The target was a portion of human HECTD4, a probable E3 ubiquitin-protein ligase. The site combined a largely hydrophobic helical surface, charged residues at its rim and a neighbouring loop.

Target sequence: SGGDPTYAFNIRFTGEEVHGTSGSFRHFLWQVCKELQSSSLSLLLLCPSSAVNKNKGKYILTPSPITYGEEQLLHFLGQLLGIAIRADVPLPLDLLPSFWKTLVGEPLDPEQDLQEADILTYNYVKKFESINDETELEALCAEIASQHLATESPDSPNKPCCRFTYLTMTGEEVELCSRGRHILVAWENKDIYAAAIRSLRLRELQNVECVTAVRAGLGSIIPLQLLTMLSPLEMELRTCGLPYINLEFLKAHTMYQVGLMETDQHIEFFWGALEMFTQEELCKFIKFACNQERIPFTCPCKDGGPDTAHVPPYPMKIAPPDGTAGSPDSRYIRVETCMFMIKLPQYSSLEIMLEKLRCAIHYREDPLSG

Starting binder, a nanobody of 119 residues: ELQLVESGGGLVQAGGSLTVSCAASGFTFSSYWMGWSRQAPGKERELVAAINTGGRTYYADTVKGRFTISRDNAKNTLYLQMNSLKPEDTAMYYCAKGHYDIFTGPDYWGQGTQVTVSG

Modelled complex:
Amino acid sequence: SGGDPTYAFNIRFTGEEVHGTSGSFRHFLWQVCKELQSSSLSLLLLCPSSAVNKNKGKYILTPSPITYGEEQLLHFLGQLLGIAIRADVPLPLDLLPSFWKTLVGEPLDPEQDLQEADILTYNYVKKFESINDETELEALCAEIASQHLATESPDSPNKPCCRFTYLTMTGEEVELCSRGRHILVAWENKDIYAAAIRSLRLRELQNVECVTAVRAGLGSIIPLQLLTMLSPLEMELRTCGLPYINLEFLKAHTMYQVGLMETDQHIEFFWGALEMFTQEELCKFIKFACNQERIPFTCPCKDGGPDTAHVPPYPMKIAPPDGTAGSPDSRYIRVETCMFMIKLPQYSSLEIMLEKLRCAIHYREDPLSG
Amino acid sequence: ELQLVESGGGLVQAGGSLTVSCAASGFTFSSYWMGWSRQAPGKERELVAAINTGGRTYYADTVKGRFTISRDNAKNTLYLQMNSLKPEDTAMYYCAKGHYDIFTGPDYWGQGTQVTVSG
């Protein structure tokens, strides 16, 4: 958005029905989430592990001092999370588990959360923790110093060294302790060095200032006190749903309208075609069908709840097309996005069904609202 | 036939303690969050404590530190230990069964048990 996102959002939200969140509203939320995860805003940072294909595409809140304007945007992010809960619209945000832990107030795990966020730093720290003799430490420090960092000691002219500094997640070199640029890593202090690096990363992941701003925004929409009853995973599922399309779940909760049966031949072609889709194609299909990338999802009780504890608040529906003119194979798939309804012609083969579905998802970038 | 039957209410002096319990039947107790609501004469019903399936709890600010909610899934029983009771705690206490969406609140209540705290 070009203006105040809170103001623009409030205007659209007040015009919508409770049951039938409009396609324009869902598309707006989708667009906002894409902007939040873009390089044009500095609020979210790809986690460092994504550089080595661990947690690829997962974001954290950027761990840097925030401006007033950034605080307002983080507050807005909190409001989006609350609105996702109230409107049952999953946000396409890909946030690291440590974010959800900090949001609900669960302590970070100094091993697991560091490893998930920044596997390279984790491995670096583990190297220092596992060293058993001074010769091995000297070799490791020499290897590090060969990168031409400021690691020379005047008292040891031919001996490579490293110092009590490290790079933040945003690439800034910082001292790990007072006068760290002048303190050499040695056998006597190697464990202190490793612990200082761990502490730096965990503080960056905890990100108290930014999380406080997000929680303030969330609290303006839902009662924050109830977060003590949610696990981090439950909070993620309730706001963002699943980041992948579970085709078995979708099929199990799809409703068939007047005269259609799951066993009808063209319905079998439909599911057969979707089984051939990549996850990217499935997300485009969901976007085509209901103007969001993720299946609507309500986070249930653990297990043994109602018979349909993982029931979507608005299931996908398949209906016959509106008219009977011409051959079914000549028709296009139509949708009513507000109702998550697909008007599916009785195509004569799997090949034709696949072609028509791929045409539908590739032809349209913007939603058609009903 | 879903049933929530509260017991253990009564008259207690200010500063005293009381435990109320709720026997549940007709549903899979271990699969739902449970809670205690109370309603004093002339006031709206208030959720004072809740506990989810994994033991995570919520307490209203007015009772935090004084009340403890717990559950025994083997006995299908919910408990509320009330310590340091005040006359303001006088109310009918209702056992509440959770909805799968915690943000919608409870979906079923028992008949309640009266707790009266005398000054």

All structures and binding effects here came from computation, not from experiment. Residues are numbered sequentially along each chain, without antibody conventions.

At the start, the binder's W33, A50, N52, R56, Y58 and I102 surrounded target M229, while its F103 lay against target I85, I222, L226 and L230. Salt bridges joined binder R56 to target E106 and binder D101 to target R238. Each trial made one or more swaps in the template, meaning the best binder so far.

Trial 1 combined W33->Y in CDR1 with Y100->W and F103->W in CDR3. W33 had rested on target M229, Y100 had grazed the target's T298–C301 loop segment, and F103 had occupied the hydrophobic patch. The modelled interface held level, and the template stayed. Y33 kept target M229, W100 hydrogen-bonded to the loop's backbone, and W103 also reached target F9, P223 and L227. However, the binder shifted and lost its D101 salt bridge, which may have offset those additions.

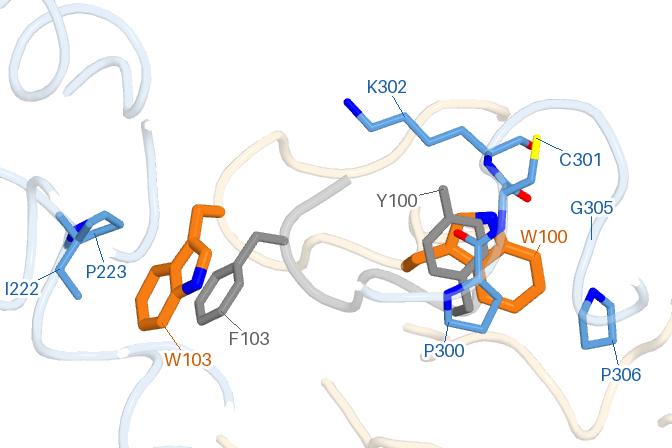
F103->W and Y100->W near target I222, P223 and the loop around C301, with old side chains gray, new ones orange and target residues blue. The close-ups each come from a single predicted structure, whose polar contacts are dashed; some don't hold up in repeat predictions, and the text doesn't count them.

Trial 2 made A50->I in CDR2, where the alanine had touched target M229. The modelled interface deteriorated, so the swap was dropped. No reliable binding arrangement emerged, leaving no contacts to interpret. Possibly a branched side chain needed more room than the space beside the methionine allowed.

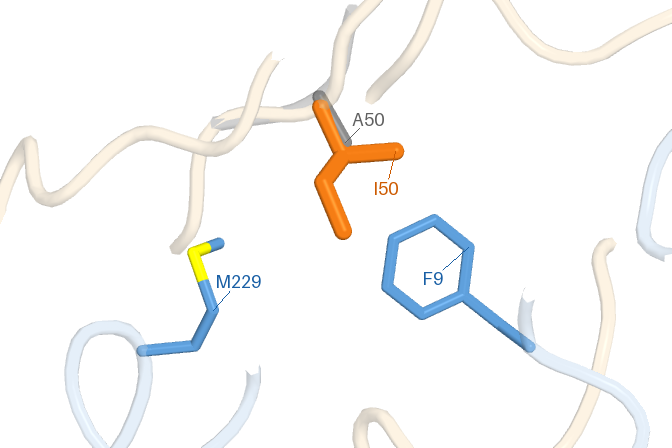
A50->I beside target F9 and M229, with the old binder laid onto the new pose.

Trial 3 brought N52->S, G54->R and Y100->T. N52 had touched target M229 and hydrogen-bonded to its backbone, G54 had no regular partner, and Y100 had only brushed the loop. The modelled interface improved, and all three swaps entered the template. S52 stayed against target M229 without the hydrogen bond, T100 skimmed target C301 and K302, and R54 formed salt bridges with target E234 and D303. Pairing a positive charge with this acidic rim could have helped, but its share was not isolated.

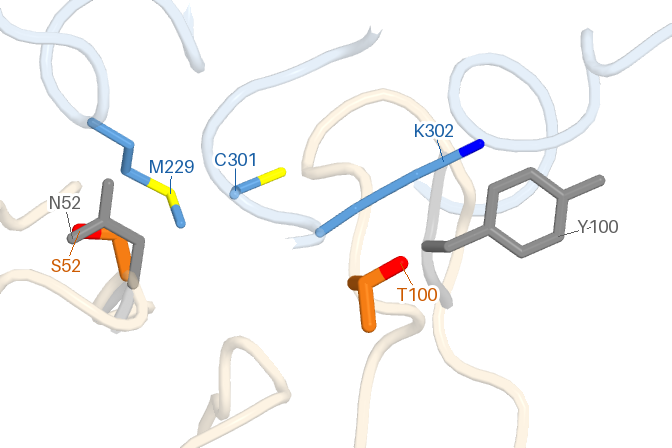
Y100->T and N52->S with target M229, C301 and K302, the old binder overlaid on the new pose.

In trial 4 the swaps were S31->D, H99->T and T100->H. S31 had lightly touched target G304 and T100 the nearby loop, while H99 had no lasting contact. This left the modelled interface about where it was, and nothing was kept. D31 and H100 both hydrogen-bonded to the loop's backbone, and binder Y32 bonded to target D303. Such exposed bonds replace bonds to water, so their net value may have been small.

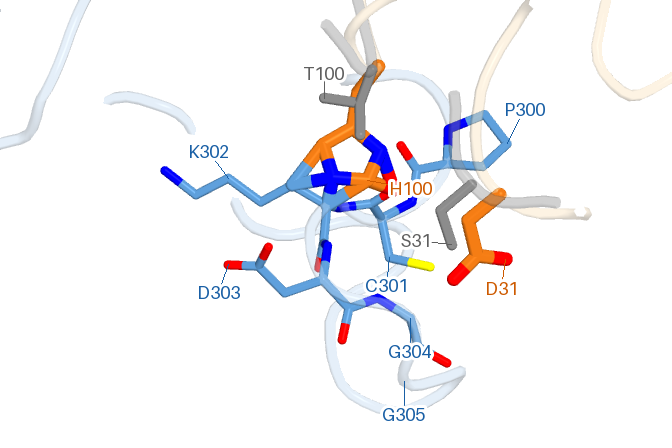
T100->H and S31->D along target residues P300 to G305.

Trial 5 paired H99->S, at a position without a steady partner, with T100->F, where threonine had skimmed target C301 and K302. The modelled interface showed no real change, and the template stood. F100 settled against target F297, C299 and P300, but binder R54 lost its bridge to target E234. The shifted binder may simply have traded one interaction for another.

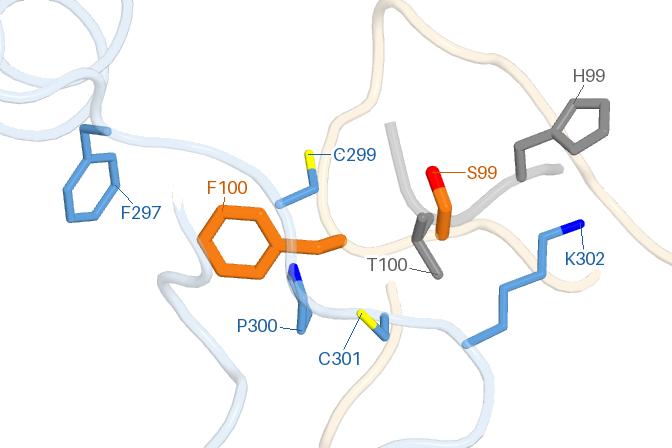
T100->F and H99->S near target F297 and C299 to K302.

Trial 6 applied R54->G, H99->N and T100->Y. R54 had bridged to target E234 and D303, H99 had remained unengaged, and T100 had hardly reached the loop. A slight improvement in the modelled interface made this the template, now differing from the start only by S52 and N99. Y100 leaned on target C299 and P300, and binder F103 regained target L226, whereas G54 and N99 made no consistent contact. The arginine's bridges were apparently dispensable, perhaps because aromatic packing compensated.

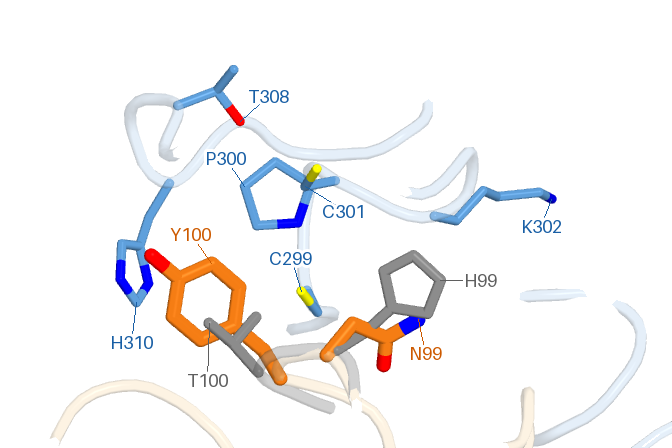
T100->Y and H99->N near target C299 to K302, T308 and H310, with the old binder superimposed on the new pose.

Trial 7 changed CDR3 through Y100->S, I102->W and F103->I. Y100 had contacted target C299 and P300, I102 target L226 and M229, and F103 the hydrophobic patch. The modelled interface deteriorated sharply, and the swaps were discarded. S100 hydrogen-bonded to the backbone of target K302, W102 lay against target L230 and R238, and I103 no longer reached target L226 or L230. Binder Y58 also left target M229, and the binder's D101 bridge broke. Redistributing bulk probably spoiled the fit against the helices, though no single swap could be blamed.

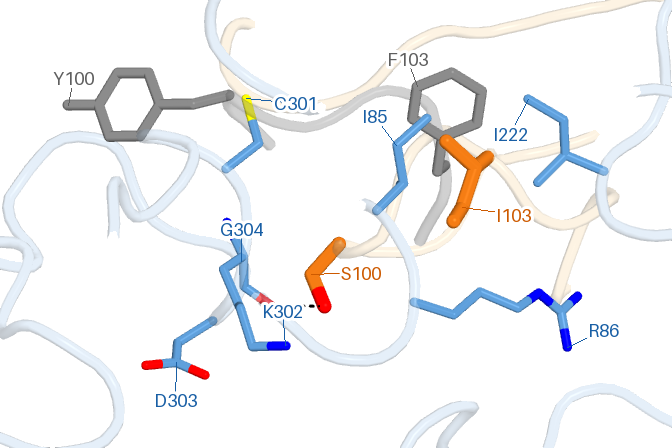
F103->I and Y100->S with target I85, R86, I222 and C301 to G304.

Trial 8 introduced W33->M, A50->Y and T104->I. W33 and A50 had both flanked target M229, and T104 had just reached target F9. The deterioration in the modelled interface was large, so the template was retained. The binder could not be placed with confidence. As in trial 2, crowding at position 50 was plausible, although the other swaps may have contributed.

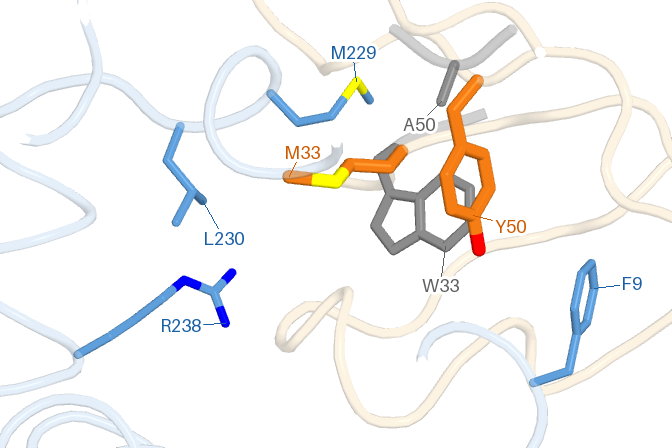
W33->M and A50->Y among target F9, M229, L230 and R238.

Trial 9 joined S30->K, at a position with no stable contact, to F103->W, whose original ring had met target I85, I222, L226 and L230. Here the modelled interface deteriorated, and neither swap survived. K30 found no partner, while W103 added target P223 and L227. Meanwhile binder I102 lost target M229, and binder D101 lost its bridge to target R238. That bridge had vanished in trial 1 too, suggesting that the larger ring displaced its CDR3 neighbours.

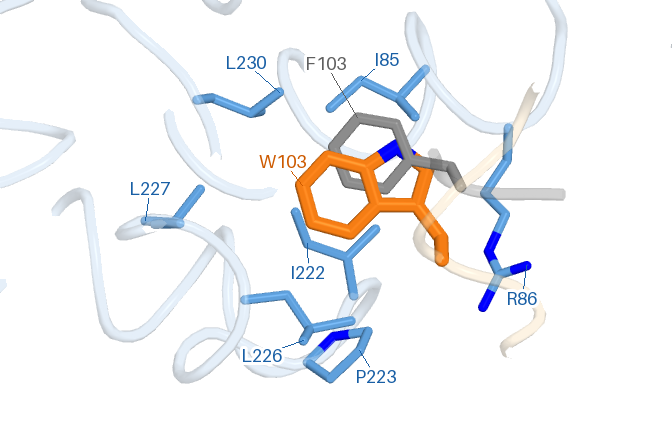
F103->W amid target I85, R86, I222, P223, L226, L227 and L230.

Trial 10 made T28->A, G54->K and N99->Q, all at positions lacking a regular target partner. The modelled interface improved slightly, and this design became the template. The binder shifted and K54 grazed target E234, while A28 and Q99 stayed unengaged. Loose attraction to the acidic rim was possible, but the contacts did not clearly explain the gain.

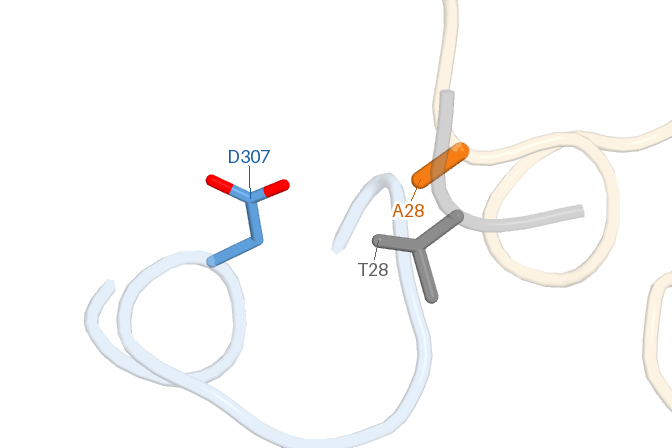
T28->A shown with target D307.

Trial 11 tested Y32->N alone, replacing a CDR1 ring that had rested on target C301. The modelled interface was essentially unchanged, so Y32 remained. N32 had no steady contact, but binder K54 bridged to target D307 and the backbone of binder S31 bonded to target H310. Either the ring contributed little or these contacts made up for it.

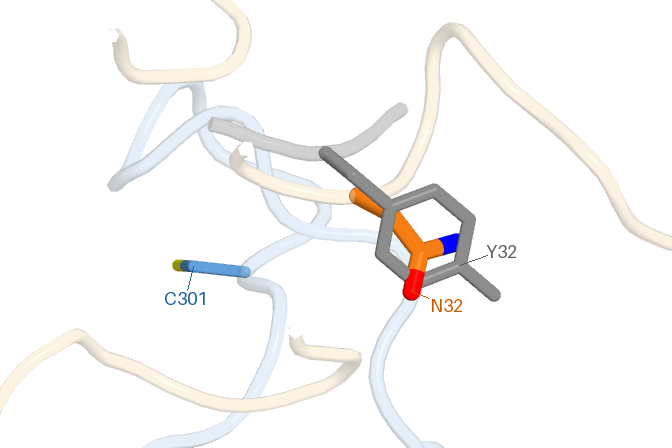
Y32->N shown with target C301.

Trial 12 combined K54->R and Q99->T, where the lysine had brushed target E234 and the glutamine had no lasting partner. The modelled interface neither improved nor deteriorated appreciably, and the template stayed. T99 remained free, and R54 bridged to target E234 but also lay against the positive target K302. That repulsion, along with binder Y58 leaving target L226, may have cancelled any benefit.

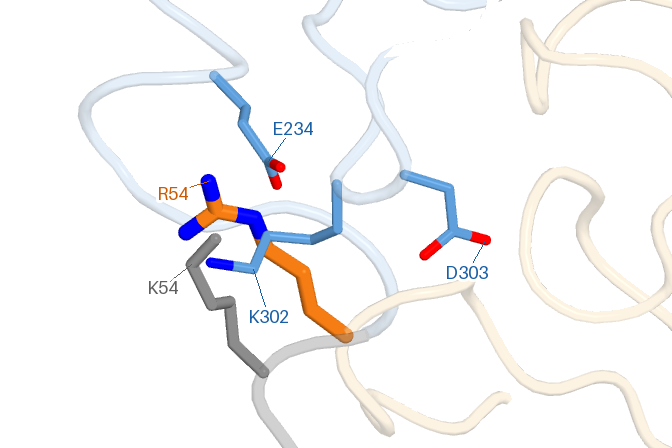
K54->R near target E234, K302 and D303.

Trial 13 put A28->T together with K54->R. A28 had no regular contact, and K54 only its light touch on target E234. Again the modelled interface held steady, and neither swap was adopted. T28 stayed unengaged, R54 bridged to target D303, and the binder's framework residues E44 and L47 met target Y7 and T6, respectively. Arginine seemed to offer no advantage over lysine at this rim.

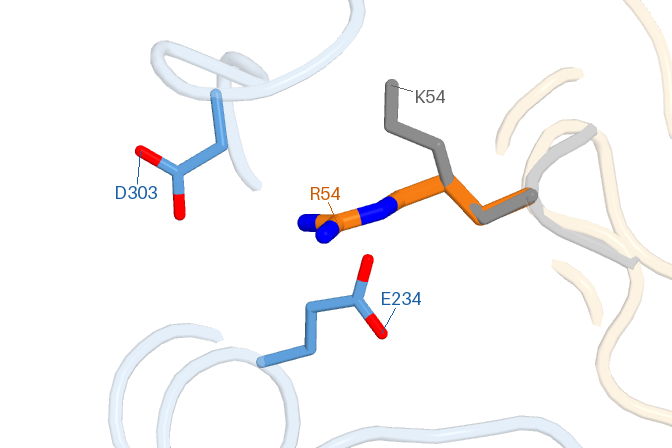
K54->R with target E234 and D303, the old binder laid over the new pose.

Trial 14 paired Y32->N with Q99->T. Y32 had lain on target C301, while Q99 had no consistent partner. Little changed in the quality of the modelled interface, and the template stood. N32 grazed target K302, and T99 brushed target C299, K302 and H310. The loop appeared to accept several roughly equivalent arrangements.

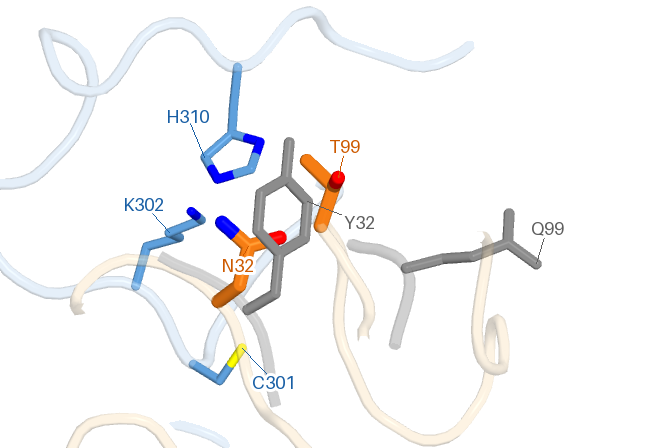
Y32->N and Q99->T near target C301, K302 and H310.

The best design was the template from trial 10, carrying T28->A, N52->S, G54->K and H99->Q relative to the start. Its modelled interface had improved greatly overall, although its structure was predicted with only moderate confidence. None of the altered residues made a firm target contact in it, so their benefit may have been indirect.

Final sequence: ELQLVESGGGLVQAGGSLTVSCAASGFAFSSYWMGWSRQAPGKERELVAAISTKGRTYYADTVKGRFTISRDNAKNTLYLQMNSLKPEDTAMYYCAKGQYDIFTGPDYWGQGTQVTVSG

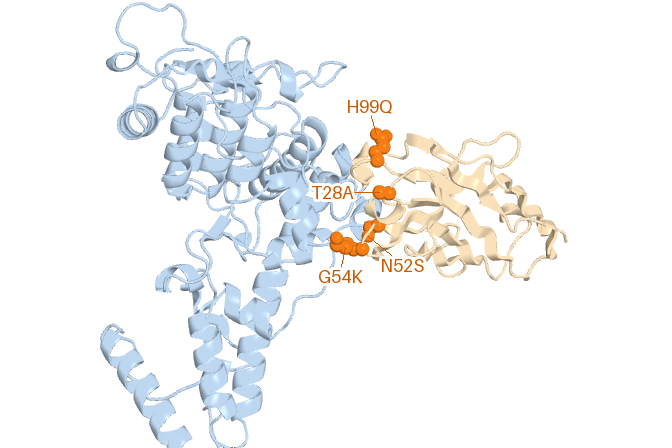
The whole final complex, with the target pale blue, the binder pale orange and side chains that differ from the start as orange spheres.

The predictions favored a binder that preserved its fit to the hydrophobic helices. That meant phenylalanine at 103 against target I85, I222, L226 and L230, aliphatic I102 and aromatic Y58 over target L226 and M229, and a small residue at 50. Around this core, binder R56 and D101 paired with target E106 and R238, and the backbone of binder T57 bonded to target T228, although positions 56 to 58 and 101 were never varied.

At the binder's edge, the favored combination was serine at 52, lysine at 54, glutamine at 99 and tyrosine at 100, with positions 32, 54, 99 and 100 tolerating alternatives. The predictions disfavored designs with bulk at 50, and gave no support to reshaping 102 or 103 at the cost of the D101 salt bridge. Extra contacts with the target's loop were not, by themselves, enough to improve predicted binding.